The target was a DUF4279 domain-containing protein from Gammaproteobacteria.

Target sequence: MASPPLTTREYAYFKVFGEGSCEPVTSILNIKPSQCWSEGDLDSRRNKPRRSMFWALESGLDDREPIENHISKLLGALEAKSNELAKLKDKYKILIQCVGYFPASEHGLHLPASTLNTLAKLKLAIDYDFYFVSDYEHELD

Starting antibody Fv, with the heavy and light chains each numbered sequentially: VH: EVQLVESGGGLVQPGGSLRLSCAASGFTYDSGVYHWVRQAPGKGLEWVAATYTGRGSTTYADSVKGRFTISADTSKNTAYLQMNSLRAEDTAVYYCARSEPFPDYFLEYWGQGTLVTVSS VL: DIQMTQSPSSLSASVGDRVTITCRASQSIYKFLAWYQQKPGKAPKLLIYSASSLQSGVPSRFSGSRSGTDFTLTISSLQPEDFATYYCQQYFYGFTFGQGTKVEIK

Computed backbone of the complex, before any changes:
Amino acid sequence: MASPPLTTREYAYFKVFGEGSCEPVTSILNIKPSQCWSEGDLDSRRNKPRRSMFWALESGLDDREPIENHISKLLGALEAKSNELAKLKDKYKILIQCVGYFPASEHGLHLPASTLNTLAKLKLAIDYDFYFVSDYEHELD
Amino acid sequence: EVQLVESGGGLVQPGGSLRLSCAASGFTYDSGVYHWVRQAPGKGLEWVAATYTGRGSTTYADSVKGRFTISADTSKNTAYLQMNSLRAEDTAVYYCARSEPFPDYFLEYWGQGTLVTVSS
Amino acid sequence: DIQMTQSPSSLSASVGDRVTITCRASQSIYKFLAWYQQKPGKAPKLLIYSASSLQSGVPSRFSGSRSGTDFTLTISSLQPEDFATYYCQQYFYGFTFGQGTKVEIK
């Protein structure tokens, strides 16, 4: 009897981080963020001021969609913003953050050549935080 | 101080409709995820729906899909639950709750609840 | 569909007792588990998030732990204000509550 398929969770978001206020990022990009805070804002979770600025745009896709689709969706939103992204890089760090929680001991990632070309044109880095069941014997941060 | 205040509960006949509101105040930013959680008399908690204000998406429990619609008006800091085709088993106290926009969706803030009674 | 099986459904205890409540997830949910306390006629209140992190303002007698898909809420020395119903909830994907554990005075 086959076991039922296990649920994964994987997603990606474009993030901007650094010092100061997050409002200039919204103004420069003319994109409403999915989440943001300014340096010094109260982190109500920890009851402490935020140590840095954070500005993020989610792909908007369900967290069971492959990471490749999340990246593609984000690049579609950012392709027309090449000049704006260049301005942001003068003051901030920018990248696409990928996160995956996988029920297996391994997981592959496929990025089509067109996706890689778009990342290179926009000069966007990608960062990966992948978690596997076998690696989760200790609590994560 | 953060507050969530539900309103719009009441008595309604089976097959009827009702709209709940959740007024939010005291949040520094308008980003976040609004949730509705219900509790039938003498029963446990059941998550009903969420609206992700940052990404503009919604999710629903299977028990309410096609009958309930969650929405938010961030300019008014208010979330809504439109409940259609109500059934007796929808009778519950309905709580509004709010979580971070992502990735940690635990229910940090809760309202006081509003009672919905579906009865002939 | 991620199911949460909470046990026991109820228990009787005295002030000062150590109380343990468990939840089991139907699959790995990593640390994406929260615990809530609810008193009669009141809204639930968050106690623990991320399996073991204590919410601000919650007394240190409350603690949470994880072993694989088994999660535990512990009250080290039960106080009169701790008689309530406790719920776990997964937020790894979707949102699922356990059935609840009512803690009653002995």

All structures here were computed, and the effect of each change was inferred from the predicted interface rather than measured.

The first trial was heavy P101E, at a CDR-H3 proline that lay against the target's Q35. In this variant, predicted recognition of the target was far poorer. No reliable pose emerged, so there were no new contacts to inspect. Glutamate brought a charge and a freer backbone, and this version of the loop may have had no way to accommodate them. The starting design remained the parent sequence.

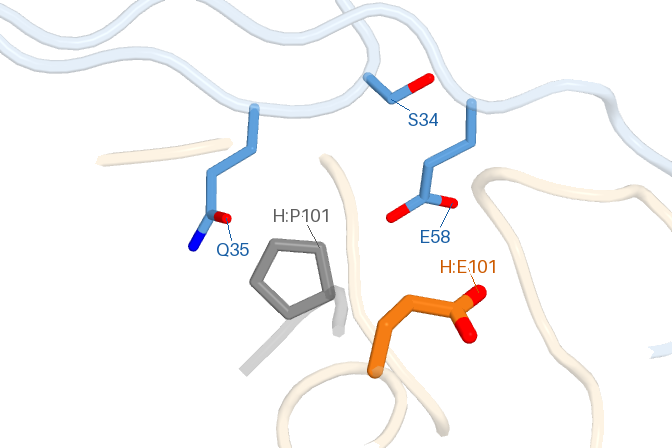
Heavy P101E beside target S34, Q35 and E58, with the old side chain in gray, the new one in orange and the target's residues in blue. Only one of the repeated predictions is pictured each time, with dashes for its possible hydrogen bonds; some don't hold up in repeat predictions, and the text doesn't count them.

Trial 2 was heavy P103R + light Y93M. The backbone of heavy P103 had hydrogen-bonded to target R9, while light Y93, in CDR-L3, had rested on target T7, D62, D63 and R64, with hydrogen bonds to D62 and R64. The binder's modelled hold on the target was stronger, and this variant became the parent sequence. Heavy R103 lay against target Y11 and formed salt bridges with E58 and D63, despite the like charge of R9 nearby. Light M93 gave up the tyrosine's hydrogen bonds but fitted against target T7, R9, D63 and R64. Heavy F102 also reached target F54. Pairing an arginine with the acidic patch was a plausible source of the gain, though the two changes could not be credited separately.

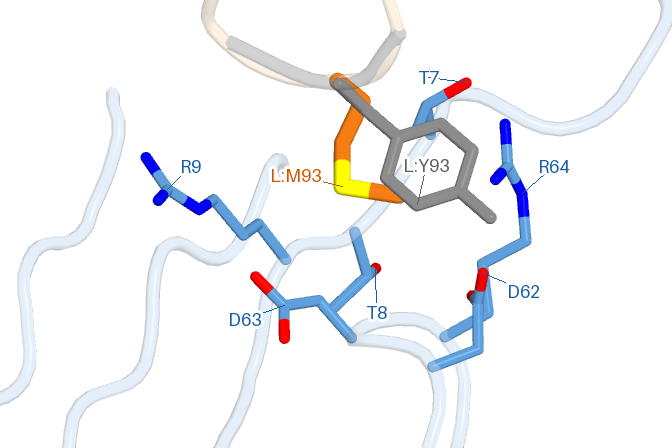
Light Y93M with target T7, T8, R9, D62, D63 and R64.

Trial 3 made light Y30W in CDR-L1. The tyrosine had stacked against target Y101, Y131 and Y136 and hydrogen-bonded to the backbone of target F102 and Y131. With this change, the binder was predicted to bind much less avidly, and the change was dropped. The complex could not be modelled with confidence. Tryptophan is bulkier and lacks the hydroxyl, so it probably could not reproduce the tyrosine's fit.

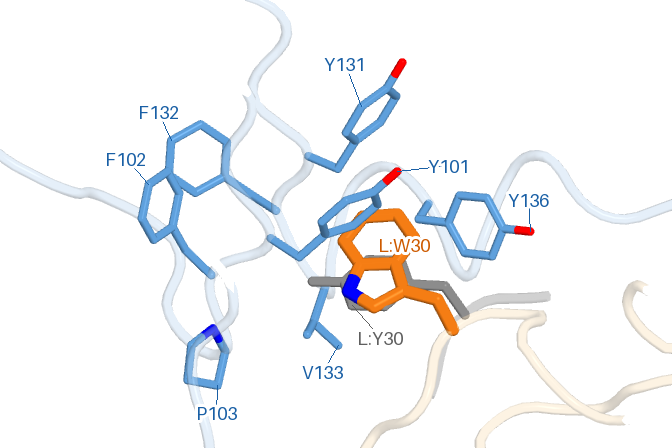
Light Y30W, laid onto the earlier design's pose, with target Y101, F102, Y131 and Y136 among the residues drawn.

Next came light F92W, at a CDR-L3 phenylalanine that sat against target R9 and Y101. Computed binding strength seemed far lower than for the parent sequence, which was retained. Again there was no trustworthy pose. The space by those target side chains may have suited a single ring and left too little room for an indole.

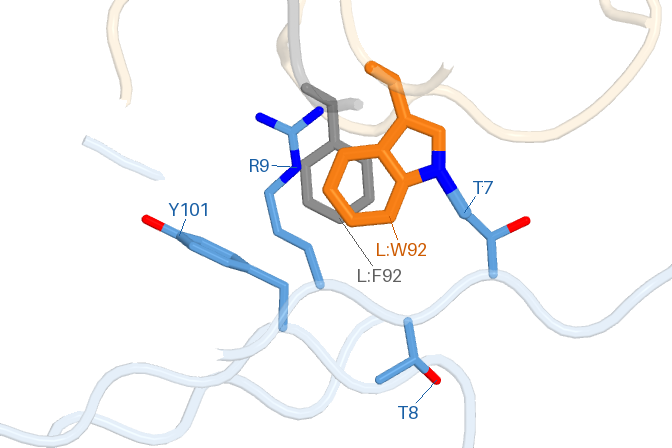
Light F92W with target T7, T8, R9 and Y101.

Trial 5 was heavy Y29L, in CDR-H1, where the tyrosine had leaned on target W37. Predicted recognition of the target was poorer, and the leucine was not kept. It made no consistent contact with the target, and the hydrogen bond from the heavy G54 backbone to target S34 also disappeared. New salt bridges, from heavy D30 to target K32 and from heavy R55 to target E58, did not make up the difference. Leucine was probably too short to reach the target from here.

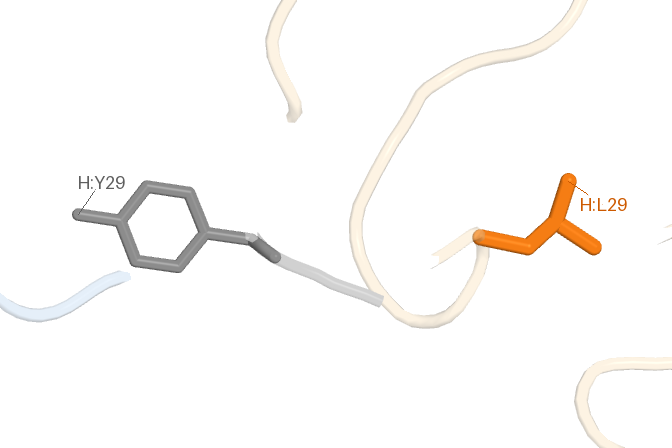
Heavy Y29L, with the old binder laid onto the new pose and no target residue close enough to be drawn.

In trial 6, heavy R103S replaced the arginine that lay on target Y11 and paired with E58 and D63. The binder's predicted hold was much weaker, so the arginine stayed. Serine made no lasting contact, and the neighboring heavy F102 came away from target F54. As a single change, this showed how much the parent sequence relied on R103, most likely for both its reach and its positive charge.

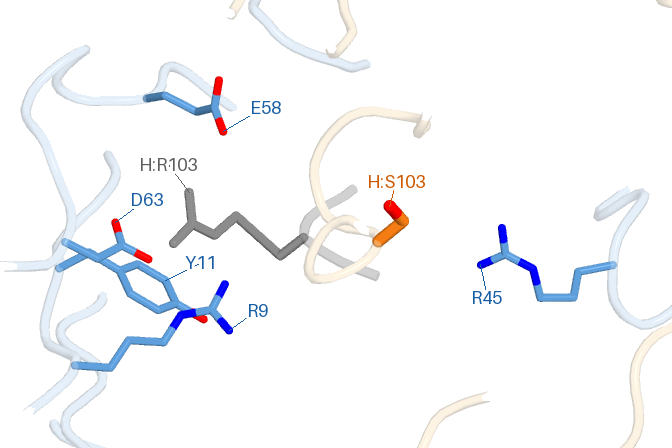
Heavy R103S with target R9, Y11, R45, E58 and D63.

Trial 7 was heavy F106L, at a CDR-H3 ring that lay against target R45. This variant was expected to bind far less avidly and was set aside. No dependable pose was found. An aromatic face can stack with an arginine's guanidinium group as leucine cannot, which may explain the loss, although the ring might also have supported the loop itself.

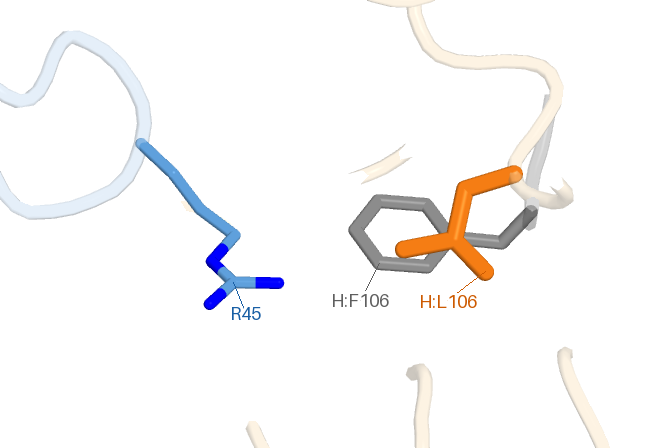
Heavy F106L, laid onto the earlier design's pose, with target R45.

Trial 8 tried heavy P101E again, now in the parent sequence carrying heavy R103 and light M93, where the proline lay against target R45. Predicted binding strength was higher than for the parent sequence, and the change was carried forward. The glutamate stayed against R45 and formed a salt bridge with target R50, though it also came close to the like-charged D43. Heavy S31 settled against target Q35, and heavy R55 switched its salt bridge from target D63 to E58. The contrast with the first trial suggested that context decided the matter: once position 101 faced the target's arginines rather than Q35, a carboxylate had partners.

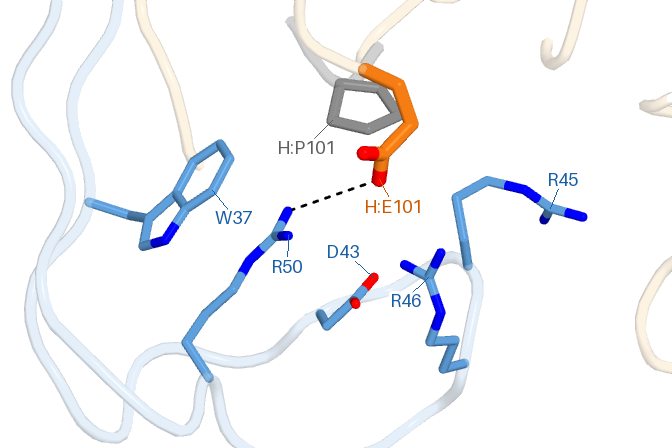
Heavy P101E with target W37, D43, R45, R46 and R50.

Trial 9 made heavy D30T, at a CDR-H1 position with no consistent target contact. Predicted recognition was essentially intact, and the parent sequence stood. Threonine did not engage the target either, and a new hydrogen bond from the light K31 backbone to target Y136 brought no evident benefit. Heavy position 30 appeared to be peripheral.

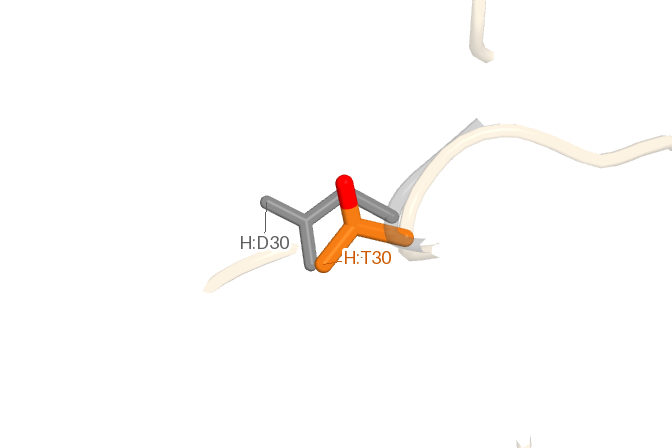
Heavy D30T, with no target residue near enough to be drawn.

Trial 10 combined heavy R55P + Y105R. R55, in CDR-H2, had lain against target E58 and formed a salt bridge with it, whereas Y105 had only grazed target R9 and E58. The modelled hold on the target was about the same, and neither change was adopted. Heavy P55 rested on target K32 and L57, with a backbone hydrogen bond to S34. Heavy R105 paired with target D63 but sat near the like-charged R9, and heavy R103 lost its backbone hydrogen bond to R9. Gains and losses may have cancelled, with one arginine taking over from another at the acidic patch.

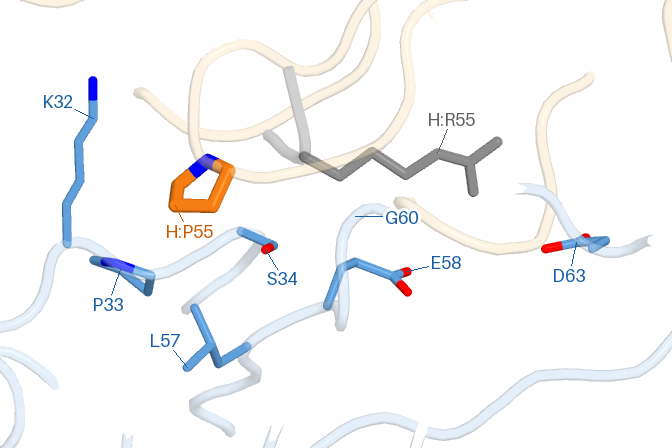
Heavy R55P with target K32, S34, L57 and E58 among the residues drawn.

Trial 11 was heavy R55L + R103W. Both arginines had formed salt bridges with target E58, and R103 had also engaged target R9, Y11 and D63. With these changes, the binder was predicted to bind much less avidly, and both were discarded. The model gave no credible pose. Hydrophobic replacements presumably left the target's carboxylates without partners. That agreed with the serine result at position 103, though the share due to each change was unknown.

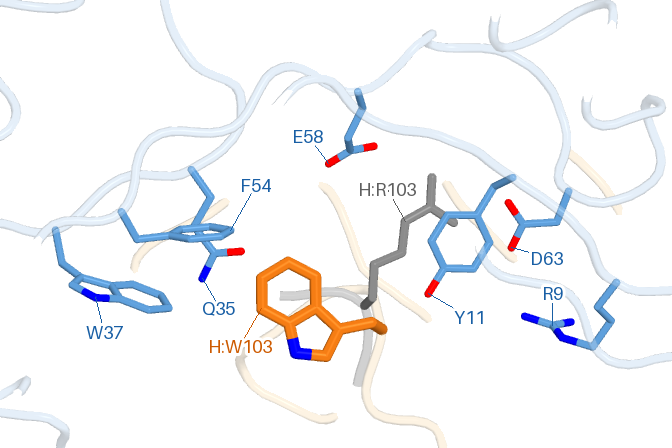
Heavy R103W with target R9, Y11, E58 and D63 among the residues drawn.

Trial 12, heavy E108D, shortened a CDR-H3 side chain that only brushed target S44 and R45. Computed binding strength seemed level with that of the parent sequence, which was left as it was. The aspartate just skimmed S44. With so little contact in this pose, the length of the acid probably mattered little.

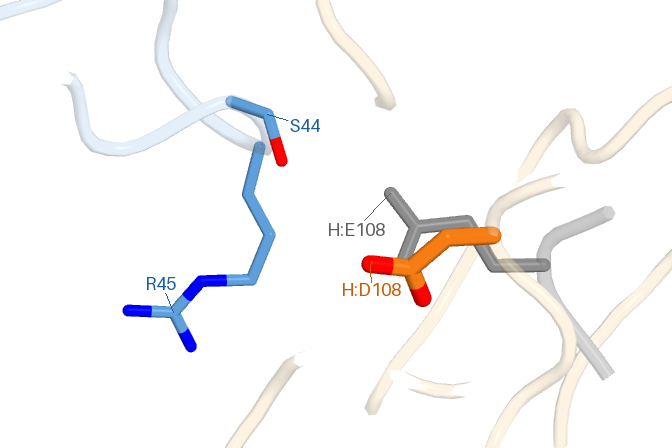
Heavy E108D with target S44 and R45.

Trial 13 paired heavy G54A + R103P. The G54 backbone had hydrogen-bonded to target S34, and R103 had held its place among target R9, Y11, E58 and D63. Predicted recognition was far poorer, and the pair was rejected. The binder shifted on the target: heavy A54 touched S34 without the hydrogen bond, heavy P103 hardly reached Y11, and heavy R55 no longer lay against E58. Losing the R103 salt bridges was a likely cause, but the alanine's added methyl group could also have contributed.

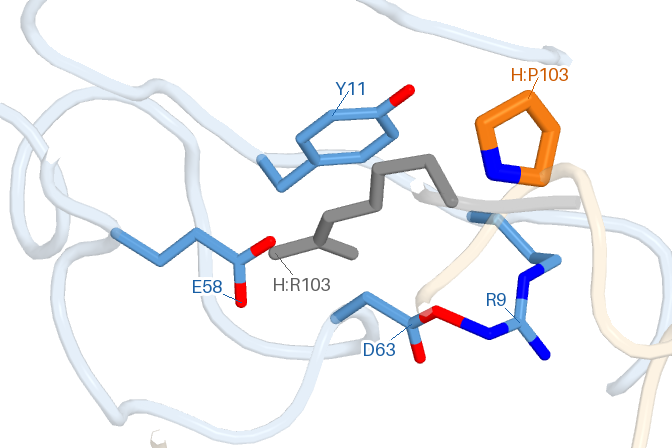
Heavy R103P with target R9, Y11, E58 and D63.

Trial 14 was heavy S31T, at a CDR-H1 serine that hydrogen-bonded to the backbone of target S34 and lay against Q35. The binder's predicted hold was essentially unchanged, and the serine was retained. Threonine preserved the bond to S34 but not the contact with Q35, suggesting that the hydroxyl common to both residues was the useful feature.

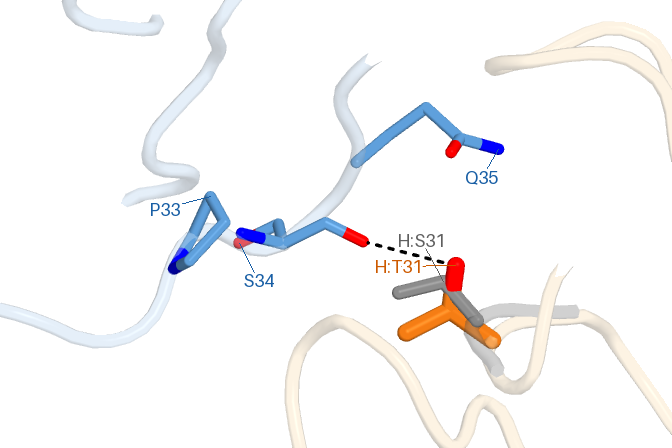
Heavy S31T with target P33, S34 and Q35.

Trial 15 made heavy F102L. This CDR-H3 ring had nestled among target Y13, Q35, F54, A56 and E58. The variant was expected to bind less avidly and was not taken forward. Leucine still reached Y13, F54 and E58 but lost Q35 and A56. It apparently filled this partly aromatic hollow on the target's strands less completely than the broad, flat phenylalanine.

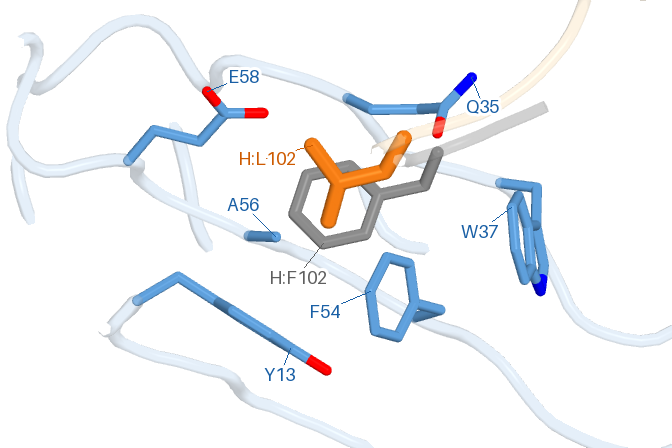
Heavy F102L with target Y13, Q35, W37, F54, A56 and E58.

Trial 16 was light S28W, at a CDR-L1 serine that scarcely met target V133. Predicted binding strength was higher than for the parent sequence, and this variant took its place. The tryptophan spread across target Y101, F102, P103, Y131, F132 and V133. Meanwhile, the salt bridge from heavy E101 moved from target R50 to R46. The gain probably came from covering an aromatic, hydrophobic surface that serine had left open. Unlike the tryptophans at light 30 and 92, this one displaced no well-seated ring.

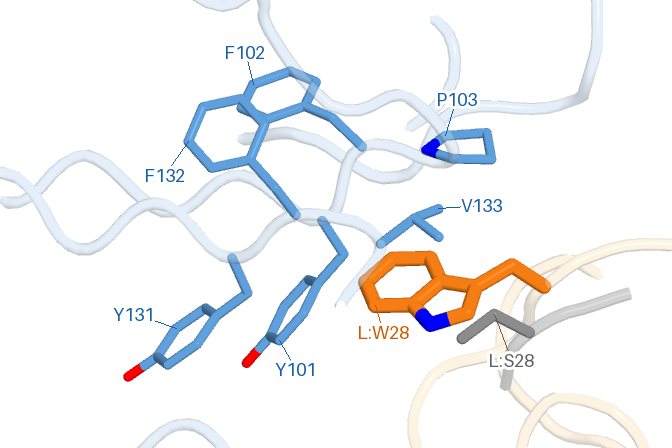
Light S28W with target Y101, F102, P103, Y131, F132 and V133.

Trial 17 was heavy Y29R. By then the tyrosine lay against target Q35 and W37 and hydrogen-bonded to R50. Predicted recognition was about as good as before, and the parent sequence was kept. Arginine maintained the contact with Q35, lost W37 and came near the like-charged R50. The contacts did not explain why this cost so little. Set beside the leucine result, obtained in an earlier parent sequence, it hinted that reach mattered more here than an aromatic ring.

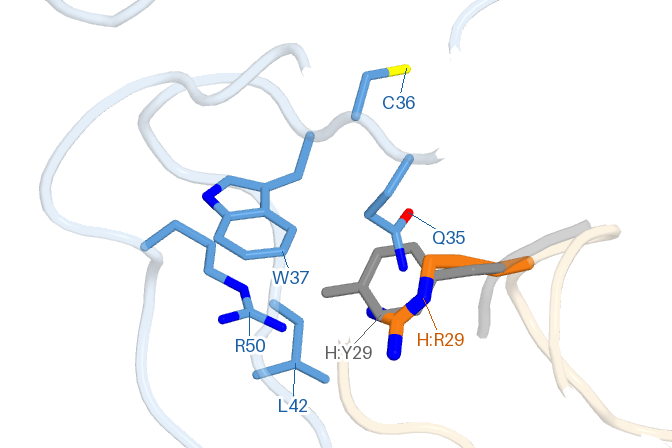
Heavy Y29R with target Q35, C36, W37, L42 and R50.

The best design overall carried heavy P101E + P103R and light S28W + Y93M. Its interface was modelled with confidence, and its predicted binding was far better than that of the starting design.

Final sequence: VH: EVQLVESGGGLVQPGGSLRLSCAASGFTYDSGVYHWVRQAPGKGLEWVAATYTGRGSTTYADSVKGRFTISADTSKNTAYLQMNSLRAEDTAVYYCARSEEFRDYFLEYWGQGTLVTVSS VL: DIQMTQSPSSLSASVGDRVTITCRASQWIYKFLAWYQQKPGKAPKLLIYSASSLQSGVPSRFSGSRSGTDFTLTISSLQPEDFATYYCQQYFMGFTFGQGTKVEIK

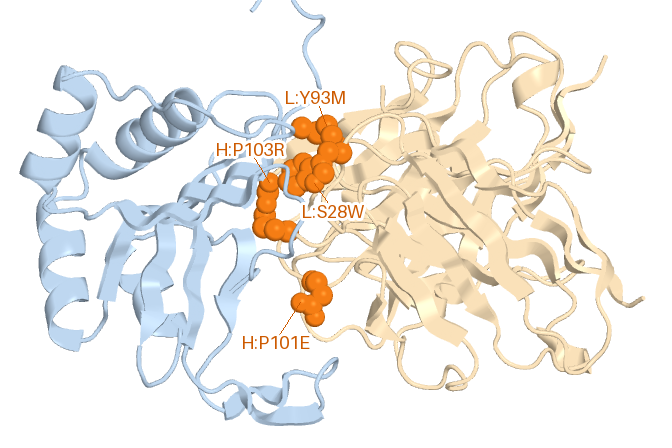
The whole final complex, with the target in pale blue, the binder in pale orange and the side chains that differ from the start as orange spheres.

Taken together, the predictions favored a CDR-H3 that matched the target's charged patches on either side of a well-seated ring. They called for arginine at heavy 103 against target E58 and D63, supported by heavy R55, and for phenylalanine at heavy 102 against target Y13, F54 and A56. At the target's basic patch around R45, R46 and R50, they favored phenylalanine at heavy 106 and glutamate at heavy 101, the latter only once heavy R103 and light M93 were present. On the light chain, they favored tryptophan at 28, tyrosine at 30 and phenylalanine at 92 around target Y101, with methionine at 93 accepted beside target T7 and R64. Heavy 29 seemed to need a long side chain, while heavy 30, 31 and 108 tolerated modest changes. The changes to avoid were removing the arginine at heavy 103, replacing the heavy chain's contacting rings with leucine, and enlarging light-chain rings that already fitted. Added bulk was favored where a small residue faced uncovered hydrophobic surface.